# Shaping a Minibinder for Acyl Carrier Protein

The surface our binder covers on acyl carrier protein is mostly helical: a strip of hydrophobic side chains bordered by aspartates and glutamates. Facing it are the second and third helices of a 79-residue minibinder.

Here is the target: MASQLDFKELQELSAEILGIDPEQVQMDKSFQRDLAADSLDLVELIAAIEDKYDVELPDEELEKMKTIADLWKFLEQKTAERLEA

And here is the starting binder: SPITEEEFEEMIRIAEEVIRVGGRLARKLARYAILVLRENPESDDPEGVKEHLRQIARRIKKQGPEVGRLARRILRILA

In silico complex, binder last:
């Protein structure tokens, strides 16, 4: 488990960027279907995530990102890689 | 009306300049604009493609005065 990763912080950032209630940001929610985020909203969110967590998400991975869980798994992977480096 | 070859090439050049000078969000938006341009050259809905590109350009414009000048050039092409 990543020591610096906090799901509540992800919820609050996502809600701020998407203009929604943090309680709507749950692991099983789809950006498009459940959170009404279009492609441009997702690009904006990902840029904010990259800045906050100091990670890079390639454009190819952005296209695969459908749910909050997808974003969380990516962050878990990136923080785990940094701890092992 | 469809995007002409000259318009396409000019918009690609502008988006590439946004990538060179812009911050993280502006660069991601510009790469997305290039994707839209390259994946839709023969679209059945050219006005829809243009409106999508206008939306991208408007978001780039919000990122600051330097990329804003570049985004306004894209918007003029798409007028």
């Amino acid at each position: 488990m990543a020591s610096q990763l906090d799901f509540k912080e992800l919820q609050e950032l996502s809600a701020e960027i998407l203009g929604i209630d943090p309680e709507q940001v749950q692991m099983d929610k789809s950006f498009q279907r459940d959170l009404a985020a279009d492609s441009l909203d997702l690009v904006e969110l990902i840029a904010a995530i990259e800045d906050k967590y100091d990670v890079e998400l390639p454009d190819e991975e952005l296209e695969k990102m459908k749910t909050i869980a997808d974003l969380w798994k990516f962050l878990e992977q990136k923080t785990a890689e940094r701890l092992e480096a | 009306s469809p995007i002409t070859e000259e318009e396409f090439e000019e918009m690609i050049r502008i988006a590439e300049e946004v990538i060179r000078v812009g911050g993280r969000l502006a660069r991601k938006l510009a790469r997305y604009a290039i994707l839209v341009l390259r994946e839709n050259p023969e679209s059945d809905d050219p006005e829809g493609v243009k409106e999508h590109l206008r939306q991208i350009a408007r978001r780039i414009k919000k990122q600051g005065p330097e990329v804003g000048r570049l985004a306004r050039r894209i918007l003029r092409i798409l007028a």

The target's strip runs through L40, V43, I46 and A47. Its acidic residues D38, D41 and E44 lie toward the binder's helix 3, while E50, D51 and D59 face helix 2.

Every complex we discuss is a computed model, and every outcome is a prediction rather than a measurement. Each trial modifies the best design so far and is compared with it.

## Trial 1

We begin with L25->V, K28->F, L35->V and R59->F, which together are predicted to be very harmful. Binder K28, on helix 2, starts with salt bridges to target E50 and D59, and R59, on helix 3, pairs with target D41 and E44. Phenylalanine cannot form such pairs, a plausible cost, but the variant has no reliable placement and we cannot separate the replacements.

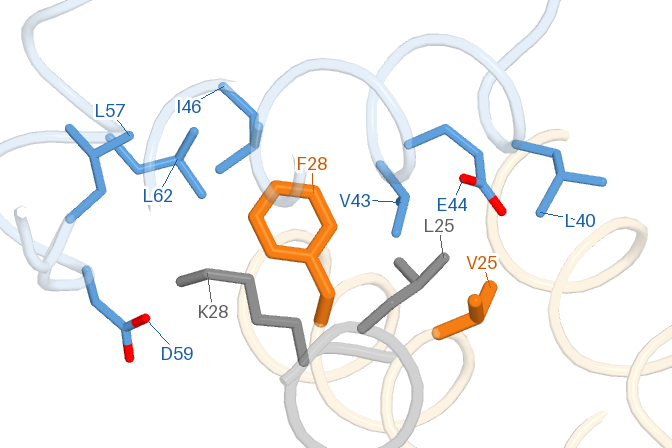
K28->F and L25->V near target V43, E44 and D59, with old side chains gray, new ones orange and target residues blue. These views use one predicted model apiece and draw its polar contacts as dashes; the description keeps to bonds found in a majority of the models.

## Trial 2

Next come R24->Q, L29->Q and Q55->E, and the prediction is that they are harmful. Originally, binder R24 pairs with target E50 and D51, L29 rests against target V43, and Q55 grazes target L40. The new contacts are uncertain, but a more negative, less hydrophobic binder probably suits this acidic, partly greasy surface less well.

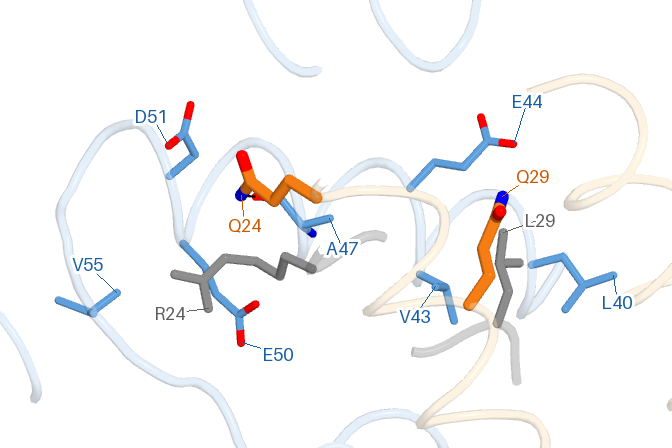
R24->Q and L29->Q beside target V43, E50 and D51.

## Trial 3

On its own, L25->S is predicted to be harmful. This helix 2 leucine lies against target E44 and A47. The much smaller serine may leave that patch uncovered here, although the model settles on no clear arrangement to confirm it.

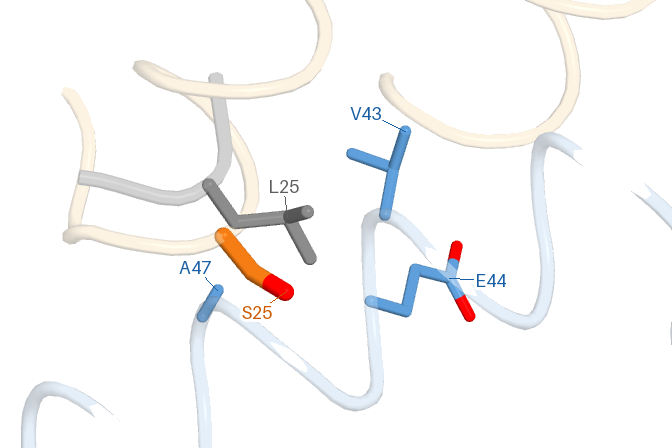
L25->S facing target V43, E44 and A47.

## Trial 4

Combining R24->N, L25->F and K28->N comes out as severely harmful in prediction. Short, neutral asparagines cannot reproduce the salt bridges from binder R24 and K28 to target E50, D51 and D59. That loss may explain the result, or the added bulk at position 25 may contribute; we have no trustworthy complex to inspect.

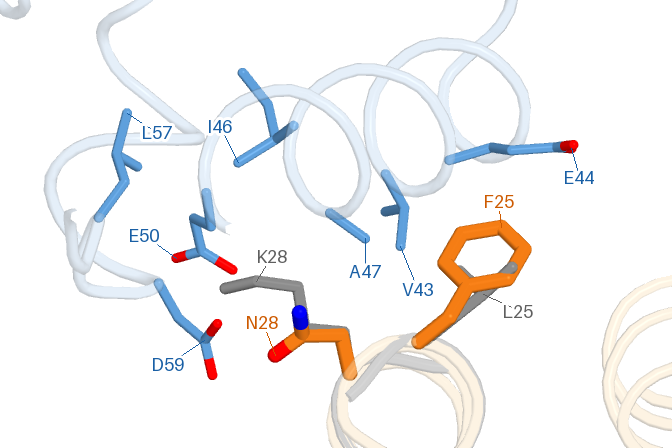
K28->N and L25->F, laid onto the earlier design's pose, near target E44, A47, E50 and D59.

## Trial 5

Now take H52->F, on helix 3, which is predicted to be helpful. The histidine has no consistent partner, whereas phenylalanine settles against target L40, and binder R59 gains a salt bridge to target D38. A nonpolar ring probably shields the target's leucine from water more effectively. We carry F52 forward.

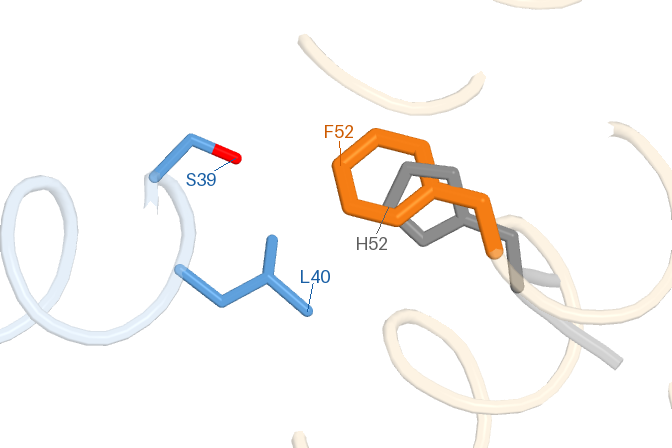
H52->F beside target S39 and L40.

## Trial 6

With F52 in place, we try L25->S, and its predicted effect is harmful. Leucine touches target V43, E44 and A47, while serine only skims the last two. In this setting, the binder seems to give up packing and receive nothing in exchange.

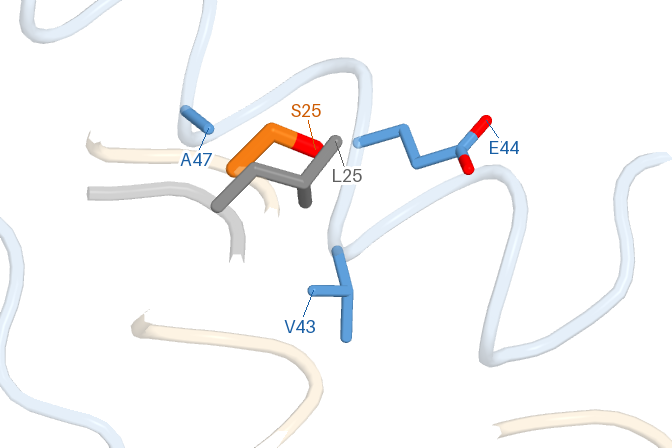
L25->S with target V43, E44 and A47.

## Trial 7

For I56->R, the forecast is strongly harmful. This helix 3 isoleucine nestles against target L40, and the arginine variant cannot be placed with confidence. Even on an acidic target, a positive charge is probably costly where its partner is a leucine.

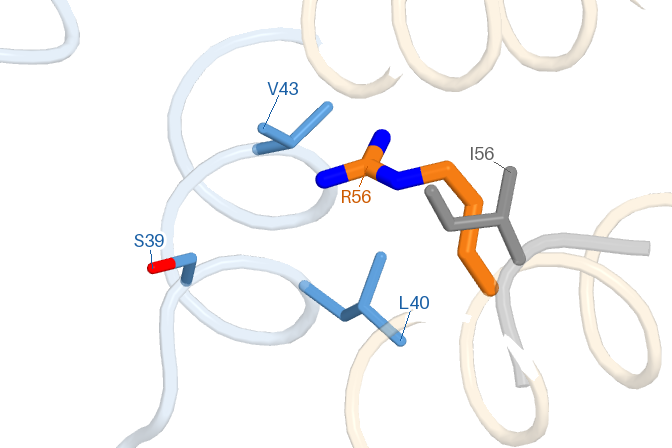
I56->R near target S39, L40 and V43.

## Trial 8

Back on helix 2, R24->I is predicted to be harmful. Isoleucine still touches target A47 and D51, but the salt bridges to E50 and D51 disappear. A new hydrogen bond from binder R59 to the backbone of target L40 apparently does not compensate, which suggests that charge matters at position 24.

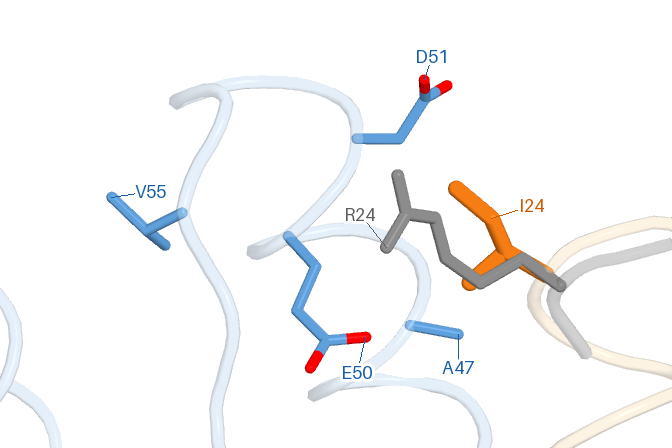
R24->I beside target A47, E50 and D51.

## Trial 9

Together, R24->K, L29->F, Y32->F and L35->K are predicted to be helpful. All lie on helix 2. Lysine at 24 preserves the salt bridges to target E50 and D51. F29 spreads across target L40, V43 and E44, where leucine reaches only V43. F32 loses tyrosine's hydrogen bond to target S39 but stays against S39 and L40, and K35 finds a new partner in target E63.

There are costs: binder L25 leaves target A47, and K28 loses its links to target D59 and the L57 backbone. Broader hydrophobic coverage and the added charge pair may outweigh these, though no single replacement can claim the credit. This becomes the best design so far.

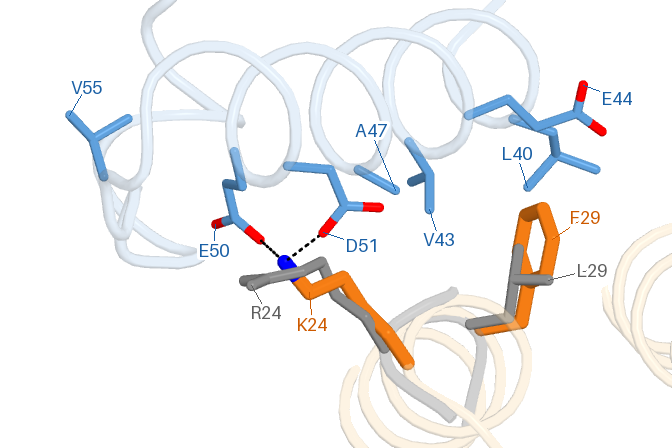
R24->K and L29->F with target L40, V43, E44, E50 and D51.

## Trial 10

We turn to L25->Q, F29->R, F32->M and F52->W, a set predicted to be highly harmful. The outgoing residues cover target S39, L40, V43 and E44. Polar groups at 25 and 29, or altered shapes at 32 and 52, could disrupt that cover, but the new interface is too uncertain to tell us which.

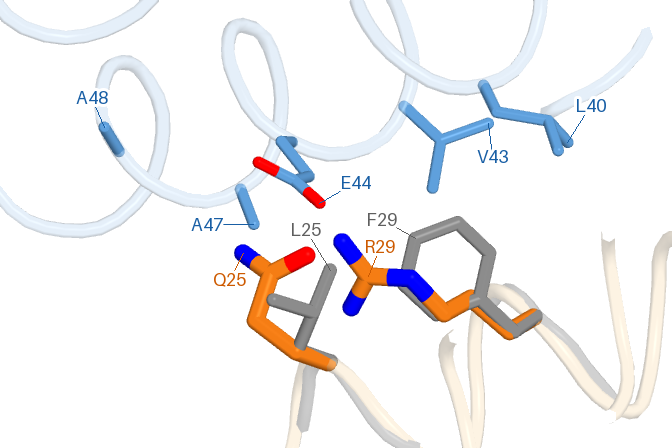
F29->R and L25->Q, superimposed on the earlier design's pose, near target L40, V43 and E44.

## Trial 11

The single replacement R59->Y is predicted to do considerable harm. Here the arginine pairs with target D38, D41 and E44 while leaning on L40. Tyrosine offers bulk without charge, and no dependable binding arrangement emerges. We can infer that this acidic cluster favors a positive partner.

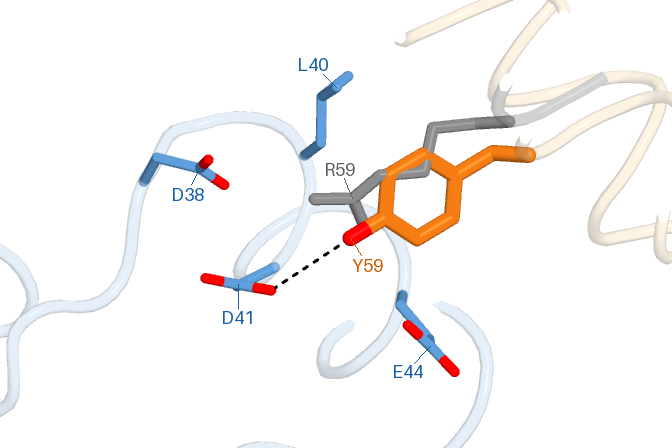
R59->Y among target D38, L40, D41 and E44.

## Trial 12

With K28->E, R31->K and F32->W, the predicted result is very harmful. Beforehand, binder K28 pairs with target E50, R31 pairs with target D59, and F32 covers target S39 and L40. Glutamate at 28 would probably repel E50, but with other changes present and the complex unresolved, that remains a hypothesis.

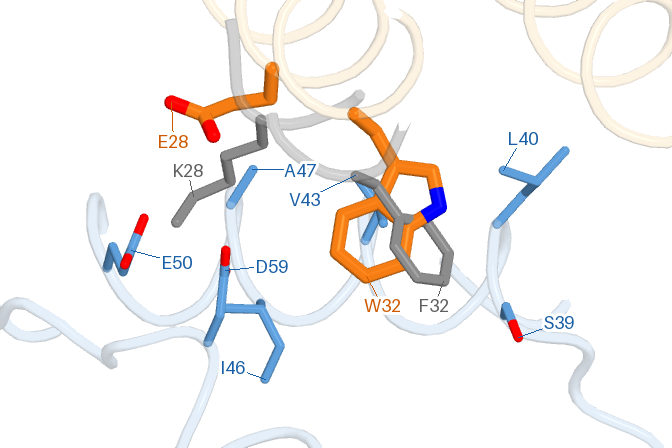
K28->E and F32->W near target S39, L40, E50 and D59.

## Trial 13

K24->Y, K28->R and Q55->Y are, as a group, predicted to be severely harmful. Tyrosine at 24 removes the charge facing target E50 and D51. Arginine keeps the charge at 28 but changes its shape, and tyrosine at 55 adds bulk near target L40. Without a credible placement, we cannot divide the blame.

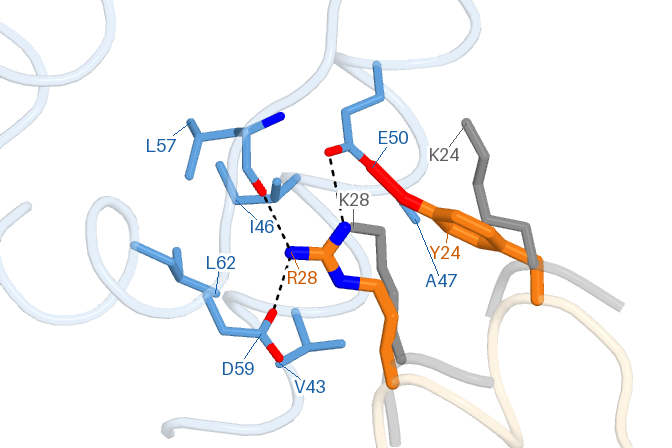
K28->R and K24->Y beside target V43, A47, E50 and D59.

## Trial 14

Consider K24->E, F29->Y and K35->D, whose joint effect is predicted to be strongly harmful. Lysines that pair with target E50, D51 and E63 become acids, and the ring over target L40 and V43 acquires a hydroxyl. Charge repulsion is a reasonable explanation, although the variant's own contacts are unclear.

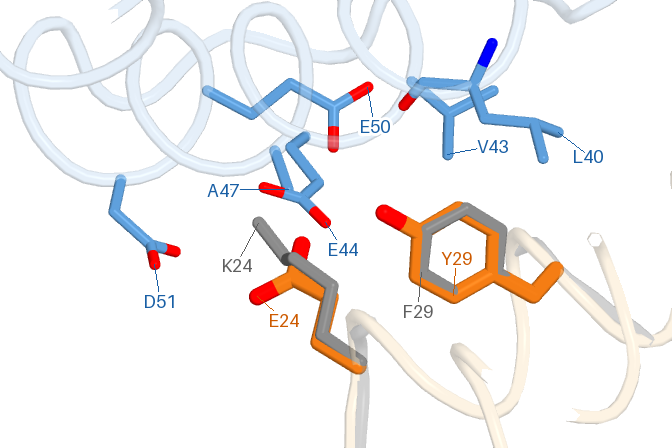
F29->Y and K24->E, overlaid on the earlier design's pose, near target L40, V43, E50 and D51.

## Trial 15

Here we have K24->R, L25->S and Q55->R, predicted together to be very helpful. On helix 3, where glutamine only brushes target L40, R55 lies against it and forms salt bridges to target D38 and D41. R24 exchanges lysine's salt bridges for one with target D54 and hydrogen-bonds to the backbone of target E50 and V55. Binder K28 recovers its links to target D59 and L57 and leans on E50 instead of A47, while binder R59 lets go of target D41.

Notice S25, which trades packing against target V43 and E44 for a hydrogen bond to D51. Serine alone is predicted to be harmful in earlier designs, so either its new surroundings suit it or the arginines outweigh its cost. We keep all three replacements.

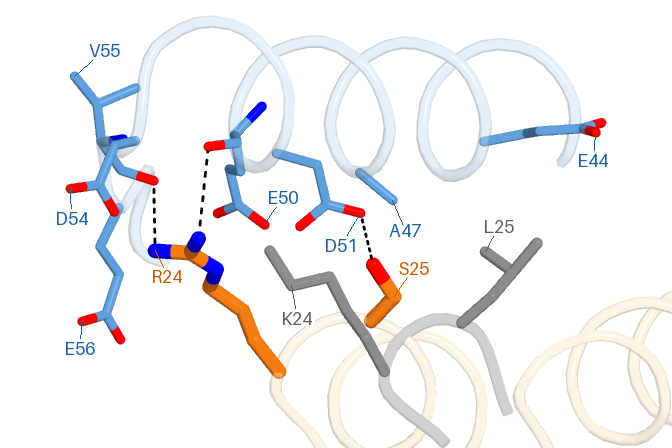
K24->R and L25->S with target E50, D51, D54 and V55.

## Trial 16

R31->K, R55->L and K62->M give a very harmful predicted outcome. L55 still touches target L40 but cannot pair with D38 or D41. The shorter K31 hardly reaches target D59, and M62 loses lysine's faint contact with target E44. Binder K28 and I56 also slip away from target V43 and L40, respectively. The lost salt bridges probably matter, though none is tested alone.

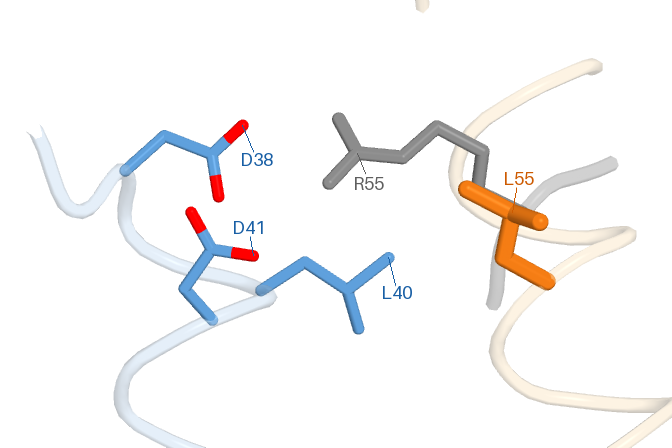
R55->L beside target D38, L40 and D41.

## What this target wants

The best design overall comes from trial 15 and is predicted to be far better than the start. It carries L25->S, L29->F, Y32->F, L35->K, H52->F and Q55->R, with arginine restored at 24.

Its sequence is: SPITEEEFEEMIRIAEEVIRVGGRSARKFARFAIKVLRENPESDDPEGVKEFLRRIARRIKKQGPEVGRLARRILRILA

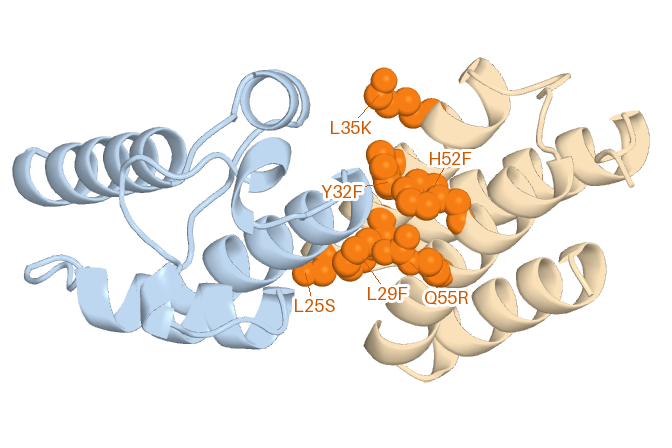
The whole final complex, with the target pale blue, the binder pale orange and side chains that differ from the start as orange spheres.

The predictions favor a hydrophobic center: binder F29, F32, F52 and I56 surround target L40, with F29 and F32 also covering V43. Among these, only F52 has its predicted benefit isolated.

Around that center, they favor long, positive side chains. Binder R24, K28 and R31 meet target E50, D54 and D59, while R55 and R59 meet target D38, D41 and E44. Position 25 appears to depend on context, with leucine preferred in single replacements and serine accepted alongside R24 and R55. The case for K35 is weaker, since its salt bridge is not among the final contacts.

The predictions argue against putting charge into the hydrophobic center, neutralizing the positive border, or placing acids opposite the target's own.